An exposed β-strand offers a binder backbone hydrogen bonds, but the side chains around it also need partners, and here they mix hydrophobic surface with charges of both signs. The target was small ubiquitin-related modifier 4-like from Malvoideae, or possibly one domain of it.

Target sequence: MVGKERVTAATQSTLISLSRVKEEDPIVVKVQGQTQANTLNYWMGRNTPLRFLMRDYCERTGAVFKYTTFHVDGLRIASTKTPHDLGMEDGDIIDANSNQSGG

Starting 77-residue minibinder: NNLSLKEKMKPVTEMYEKINKLESKLEKKGIPKKTIEKILEAALKIEIKKLKKKGVTAKAKLMPDEDGGFIIIVEIQ

This is the structural model for those sequences.
Amino acid sequence: MVGKERVTAATQSTLISLSRVKEEDPIVVKVQGQTQANTLNYWMGRNTPLRFLMRDYCERTGAVFKYTTFHVDGLRIASTKTPHDLGMEDGDIIDANSNQSGG
Amino acid sequence: NNLSLKEKMKPVTEMYEKINKLESKLEKKGIPKKTIEKILEAALKIEIKKLKKKGVTAKAKLMPDEDGGFIIIVEIQ
């Protein structure tokens, strides 16, 4: 059972940092796509709108922004929301789903 | 290099501070946004080279913010 084991720095090879709000207790948010290649980690401020994460994610993974939805705990995320608005904590996961899998 | 996340982010955060301060200074001088963008891009290239010397390999870009200004996006490693 692999459940609640600690996450080590050795498991993260690529990190994207978003500089919108300096030093507001930044968190790491994992965006989980349909494949491991489409899983990215974002270091971001709690008051940085998630649209920046969403746009960057789509650009990096080749997903079409218009056809990609993002969910936390099964609830769809509006692009104007921030981690603070959603009560997100360090290590939380956003699920990305693209209708076209345009790849 | 096997720097921890915390060790990598310290110099990256220092870079953010420098670039944000430069942006603010240029805005106070009334420099057009397109010119500010070019200056910040050049400054980012310099700062990325400094990060590499500190053991942090990264790529950076600017993303326009709808509320004015820019978001700096840094891909580490």

All structures and binding outcomes here were computational estimates, and none was measured.

The binder's second strand paired with target Leu15, Ser17 and Ser19. Its first helix lay against target Trp43, while its sheet faced the target helix carrying Arg51, Phe52 and Arg60. Mutated residues below always belong to the binder.

## Design 1: positions 9 and 16

The helix received lysine in place of Met9, which lay against target Trp43, and arginine in place of Tyr16, which hydrogen-bonded to target Ser17 and touched Ser19. This was a better predicted binder than the start and became the running best. Lys9 kept the tryptophan contact, while Arg16 hydrogen-bonded to the target backbone at Ser19 and Arg20. Arginine's flexible reach and several donors may suit that backbone, though neither mutation was tested alone.

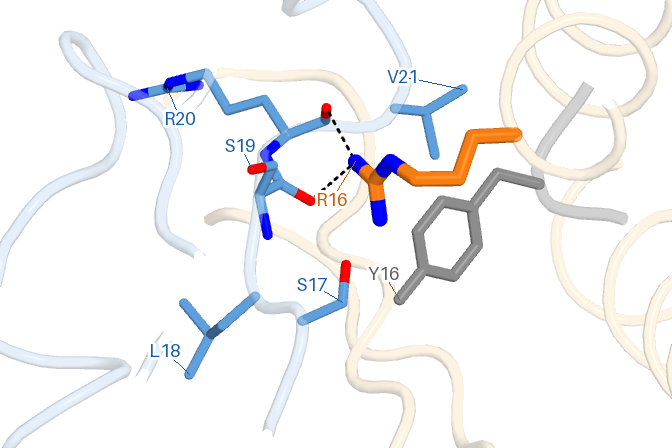
Arginine (orange) in place of Tyr16 (gray), with target Ser17, Ser19 and Arg20 in blue. In every panel, a dashed line is a polar contact in that particular model; only those that persist from model to model count as bonds in the text.

## Design 2: positions 9, 67 and 70

Valine went in place of Lys9, and tyrosine in place of both Asp67 and Phe70. On the target, Lys9 had touched Trp43, Asp67 had formed salt bridges with Arg20 and Arg51, and Phe70 had paired backbones with Val21. The result was a far poorer predicted binder. Val9 still reached the tryptophan, but those salt bridges and the backbone bond disappeared, plausibly loosening that end of the strand.

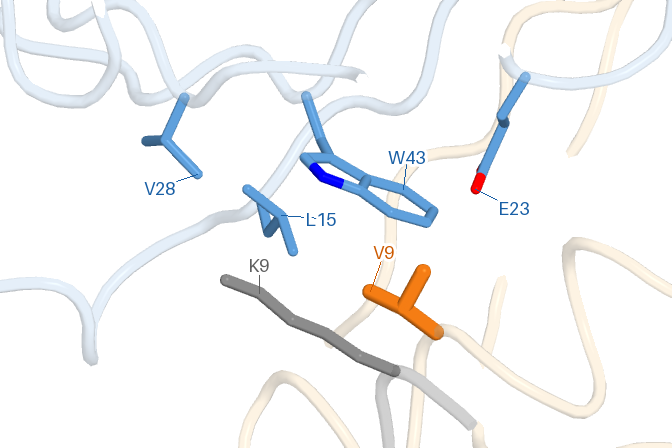
Valine in place of Lys9, near target Leu15, Val28 and Trp43.

## Design 3: position 65

Methionine was tried in place of Asp65, a first-strand residue that bridged target Arg20 and Arg51 and touched Phe52. It gave a poorer predicted binder. Met65 rested against target Arg20, Pro49 and Phe52, but nonpolar contact apparently could not replace the charge pairing.

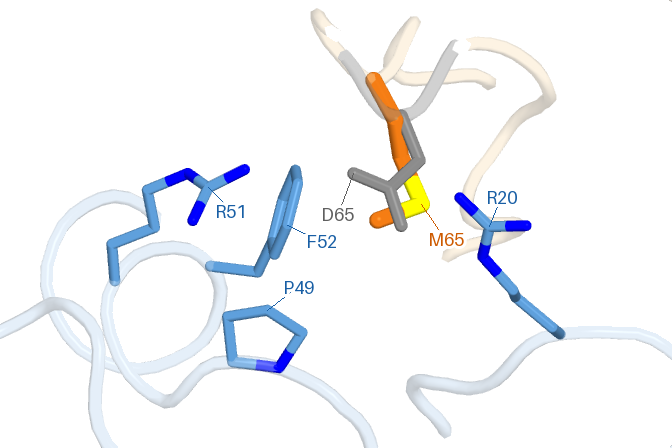
Methionine in place of Asp65, among target Arg20, Pro49, Arg51 and Phe52.

## Design 4: position 65

Glutamate in place of Asp65 lengthened the acid that paired with target Arg20 and Arg51. The design was a poorer predicted binder than the running best. Glu65 held target Arg20, but both it and binder Glu66 lacked a salt bridge to Arg51. The carboxylate's placement therefore seemed to matter as well as its charge.

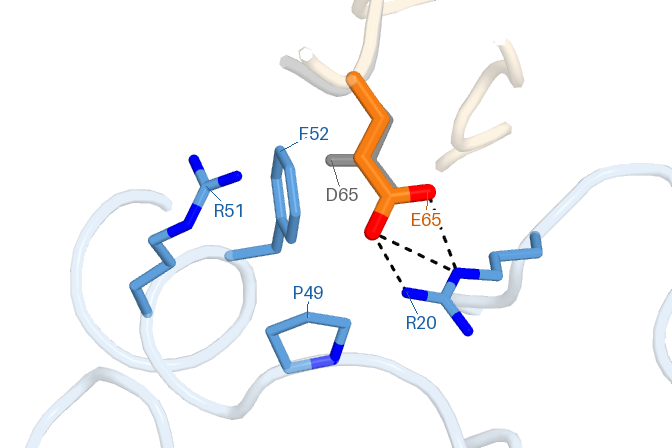
Glutamate in place of Asp65, with target Arg20, Arg51 and Phe52.

## Design 5: positions 9, 16 and 20

This design put methionine in place of Lys9, phenylalanine in place of Arg16 and glutamine in place of Asn20. Their target partners had been Trp43, the Ser19 and Arg20 backbone, and Val21 and Lys22, respectively. It was a much poorer predicted binder. The binder shifted, bringing Phe16 against target Thr14, Ile16 and Val21, and Gln20 against Leu18. Losing arginine's hydrogen bonds may have contributed.

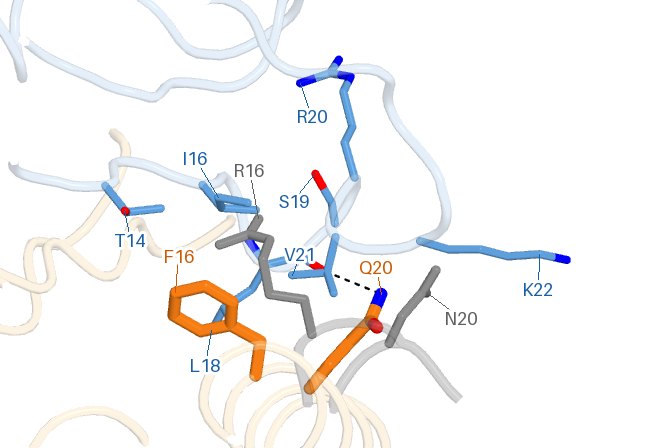
Phenylalanine in place of Arg16 and glutamine in place of Asn20, with target Thr14, Ile16, Leu18 and Val21.

## Design 6: positions 27 and 62

Aspartate in place of Glu27 shortened an acid paired with target Lys22, and glycine in place of Leu62 removed a side chain that grazed target Val21. The design was about as good a predicted binder, and the running best stood. Neither new residue kept a steady target contact, suggesting that this salt bridge contributed little.

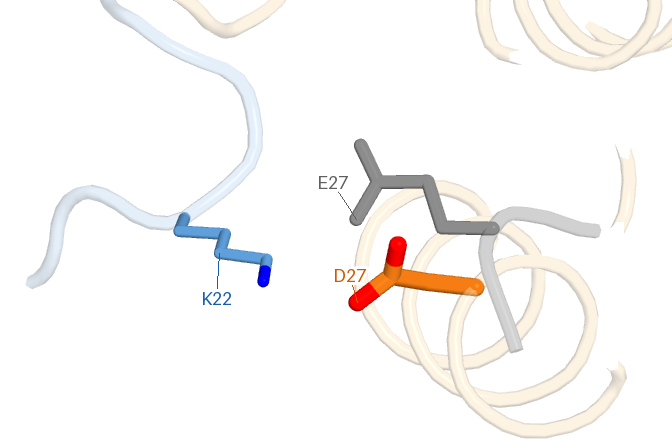
Aspartate in place of Glu27, with target Lys22.

## Design 7: positions 9, 67 and 71

Leucine went in place of both Lys9 and Asp67, the partners of target Trp43 and of Arg20 and Arg51. Glutamate went in place of Ile71, which sat against target Leu18, Ser19, Arg20 and Phe52. A far poorer predicted binder resulted. Glu71 paired with target Arg20, but position 67 lost its salt bridges and the binder moved. The relocated acid may have been a poor trade for the original charge pairing and packing.

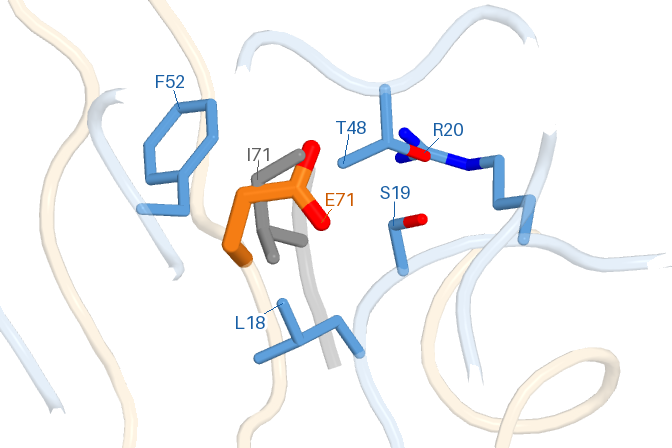
Glutamate in place of Ile71, among target Leu18, Arg20 and Phe52.

## Design 8: position 75

Tryptophan was placed on the second strand in place of Glu75, which touched target Thr14 and formed a salt bridge with Arg60. This made a poorer predicted binder. The ring lay against target Ile16 and Arg60, which probably did not repay the loss of the complementary charge.

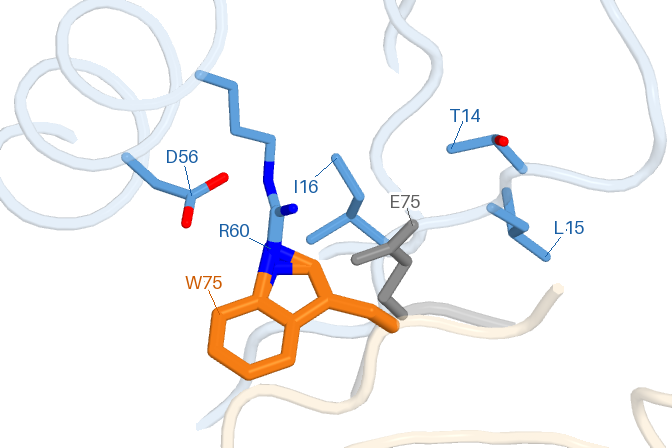
Tryptophan in place of Glu75, near target Thr14, Ile16 and Arg60.

## Design 9: position 71

Tyrosine in place of Ile71 enlarged the residue lying among target Leu18, Ser19, Arg20 and Phe52. That mutation alone produced a far poorer predicted binder. Tyr71 reached target Thr48 and Pro49 and hydrogen-bonded to Arg20, but left Leu18, and binder Asp67 lost its bridge to Arg20. The ring was probably too bulky to fit without disturbing its neighbours.

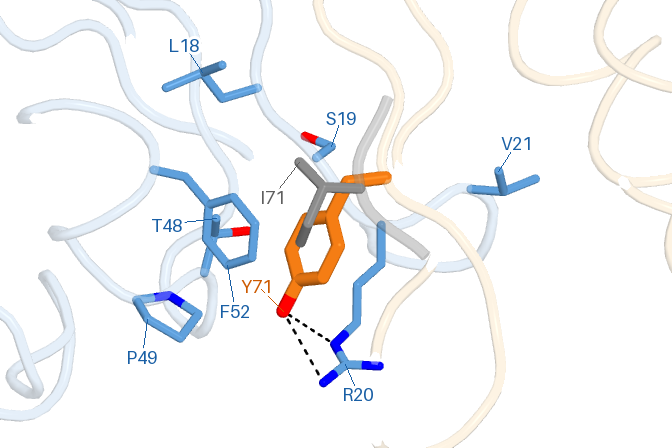
Tyrosine in place of Ile71, with target Leu18, Arg20, Thr48, Pro49 and Phe52.

## Design 10: position 23

On the helix, tyrosine went in place of Glu23, which had only brushed target Val21 and Lys22. The design was a better predicted binder and took over as the running best. Tyr23 settled against both residues, and binder Lys8 and Asn20 gained hydrogen bonds to the target backbone. An aromatic face plausibly suited the valine and the hydrocarbon stem of the lysine.

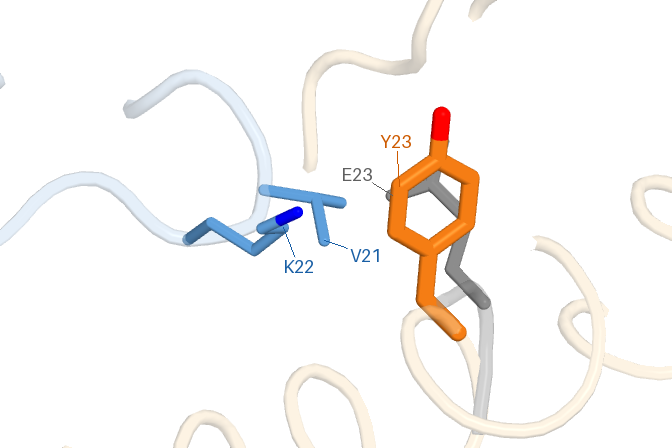
Tyrosine in place of Glu23, beside target Val21 and Lys22.

## Design 11: position 12

Phenylalanine in place of Val12 put a ring at a helix position touching target Trp43. It was a poorer predicted binder. Phe12 kept that contact and added target Ser17, so the contacts alone did not explain the decline.

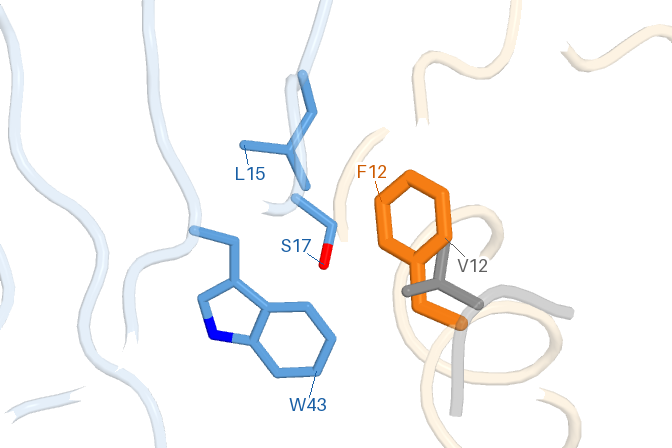
Phenylalanine in place of Val12, near target Leu15, Ser17 and Trp43.

## Design 12: positions 12, 16 and 20

Leucine went in place of both Val12 and Arg16, with glutamine in place of Asn20. Val12 had touched target Trp43, Arg16 had bonded to the target backbone at Ser19 and Arg20, and Asn20 had done so at Lys22. Together they gave a much poorer predicted binder. Leu12 and Gln20 preserved the old contacts, whereas Leu16 merely touched target Ser19, making its missing hydrogen bonds the likeliest cost.

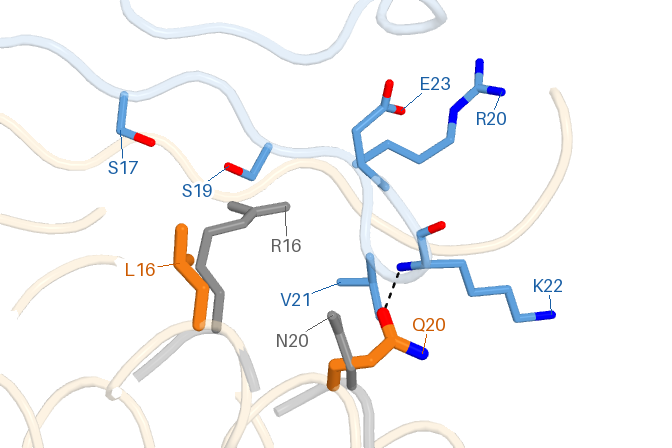
Glutamine in place of Asn20 and leucine in place of Arg16, along target Ser19, Arg20, Val21 and Lys22.

## Design 13: positions 9, 16 and 75

The mutations were phenylalanine in place of Lys9, asparagine in place of Arg16 and tyrosine in place of Glu75. The old residues had engaged the target's Trp43, strand backbone and Arg60, respectively. This was a far poorer predicted binder. Phe9 spread across target Leu15 to Ser17, Asn16 hydrogen-bonded to target Ser19, and Tyr75 to target Asp56 and Arg60. These additions apparently did not offset losing Arg16's backbone bonds and Glu75's salt bridge.

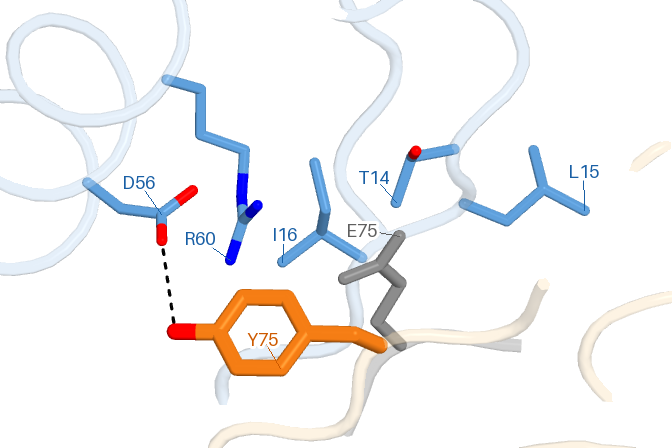
Tyrosine in place of Glu75, with target Ile16, Asp56 and Arg60.

## Design 14: positions 19, 20 and 71

This design had methionine in place of Ile19, serine in place of Asn20 and valine in place of Ile71. Ile19 had lacked a steady partner, Asn20 had bonded to target Lys22, and Ile71 had touched target Leu18 through Arg20 and Phe52. It proved a better predicted binder, and all three mutations joined the running best.

Val71 kept those contacts and added target Thr48, while Ser20 touched target Val21 and Met19 grazed it. Binder Arg16 now bonded to target Ser17 and Ser19. Smaller side chains at 20 and 71 may have let the binder seat better, but no mutation was isolated.

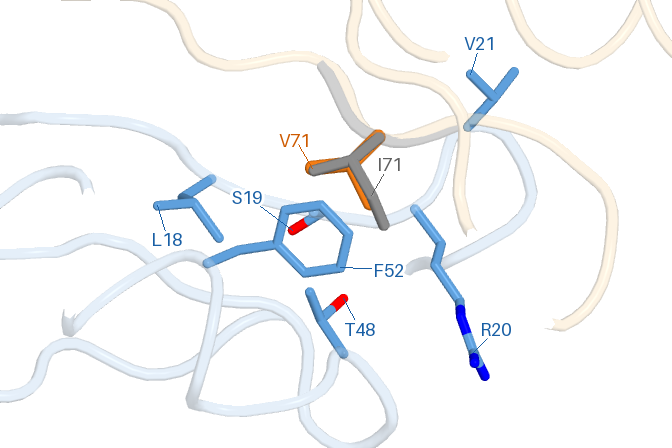
Valine in place of Ile71, among target Leu18, Arg20, Thr48 and Phe52.

## Design 15: position 67

Glutamate in place of Asp67 extended a loop residue paired with target Arg20. The result was a comparable predicted binder and was not carried forward. The salt bridge survived, perhaps because a loop can absorb extra length more easily than the strand at position 65.

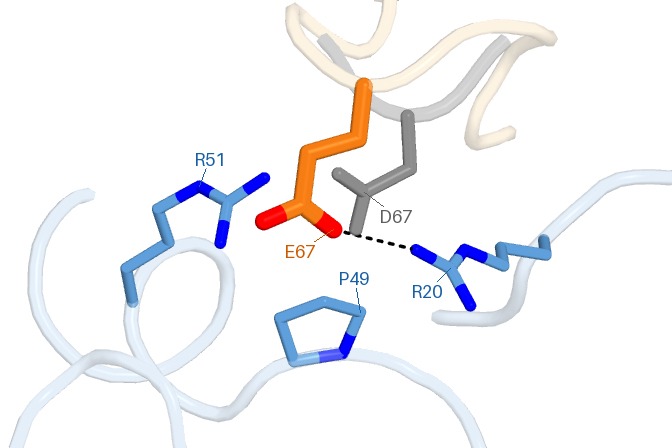
Glutamate in place of Asp67, near target Arg20 and Arg51.

## Design 16: positions 13 and 23

Serine went in place of Thr13, which skimmed target Trp43, and glutamate in place of Tyr23, which lay on target Val21 and Lys22. The pair made a poorer predicted binder. Both positions kept their partners, but glutamate presumably covered them less well than the ring, consistent with design 10.

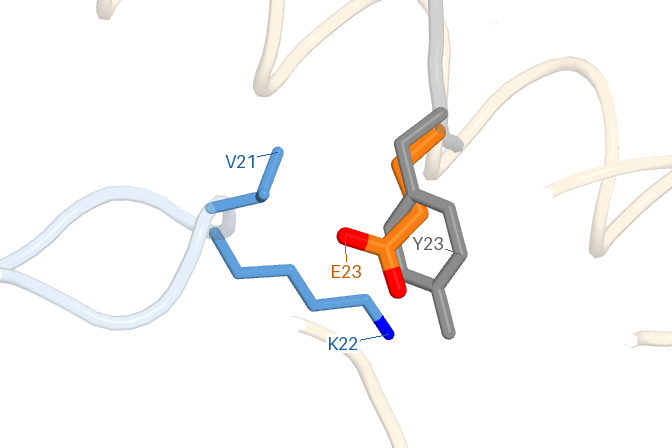
Glutamate in place of Tyr23, beside target Val21 and Lys22.

## Design 17: positions 62, 73 and 75

The sheet received alanine in place of Leu62, methionine in place of Ile73 and arginine in place of Glu75. On the target, these had respectively grazed Val21, touched Leu18 and paired with Arg60. The outcome was a much poorer predicted binder. Ala62 lost contact and Met73 kept its partner, while Arg75 set a positive charge beside target Arg60. That repulsion was the most obvious suspect.

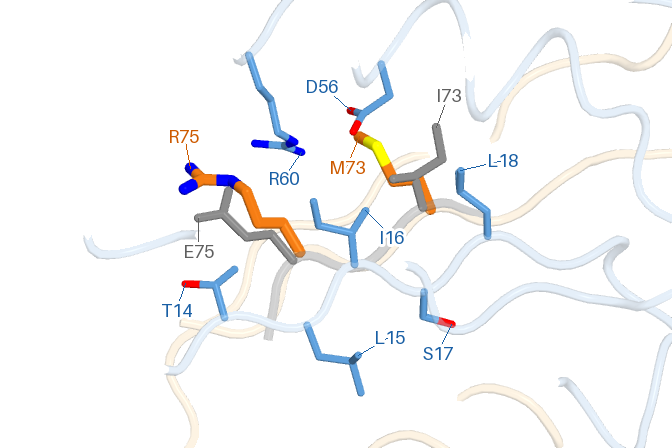
Methionine in place of Ile73 and arginine in place of Glu75, with target Leu18 and Arg60.

## Design 18: positions 5, 16 and 63

Glutamate went in place of both Leu5 and Met63, and phenylalanine in place of Arg16. Leu5 had brushed target Ser13 and Leu15, Met63 had rested on target Phe52, and Arg16 had bonded to target Ser17 and Ser19. This was a far poorer predicted binder. Glu5 touched target Leu15, but Glu63 hardly reached Phe52, and the Phe16 ring could not make arginine's hydrogen bonds. Either loss could have mattered.

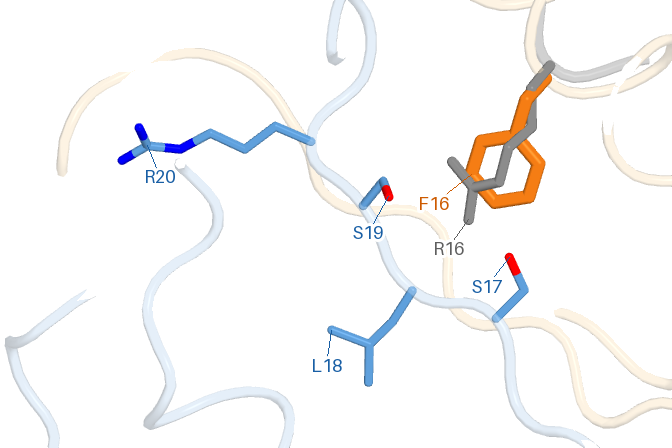
Phenylalanine in place of Arg16, alongside target Ser17 through Arg20.

## The overall best

Design 14 finished on top, a far better predicted binder than the start, with a confidently modelled interface. Its accumulated mutations gave it Lys9, Arg16, Met19, Ser20, Tyr23 and Val71.

Final sequence: NNLSLKEKKKPVTEMREKMSKLYSKLEKKGIPKKTIEKILEAALKIEIKKLKKKGVTAKAKLMPDEDGGFVIIVEIQ

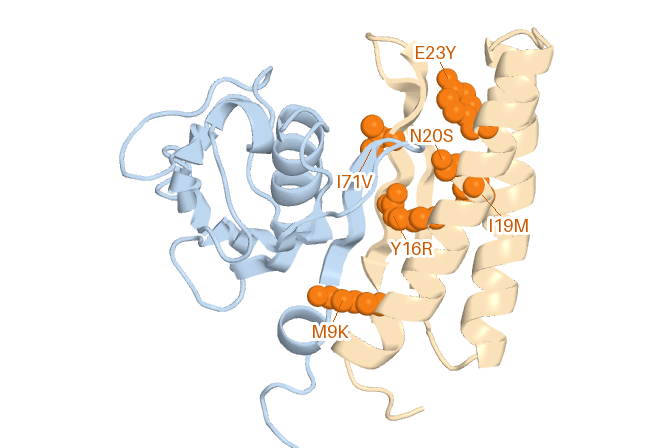
The final complex, with the target pale blue, the binder pale orange and side chains changed from the start as orange spheres.

## What this target wants

The predictions favored a binder strand whose positions 70, 72, 74 and 76 paired with the backbone of target Val21, Ser19, Ser17 and Leu15. Beside it, they favored a compact aliphatic residue at 71 and acids facing the target's arginines: aspartate at 65 for Arg20 and Arg51, either acid at 67 for Arg20, and glutamate at 75 for Arg60. Binder Met63 and Ile73 supplied hydrophobic contact with target Phe52 and Leu18.

On the helix, they favored valine at 12 against target Trp43, tyrosine at 23 over target Val21 and Lys22, and arginine at 16 to donate hydrogen bonds to the target backbone. Every design that removed Arg16 was a far poorer predicted binder, although each carried other mutations too.

The predictions argued against aromatic bulk at 12, 71 or 75, and against removing or reversing the charges that faced the target's arginines, even when the replacement touched more of the target.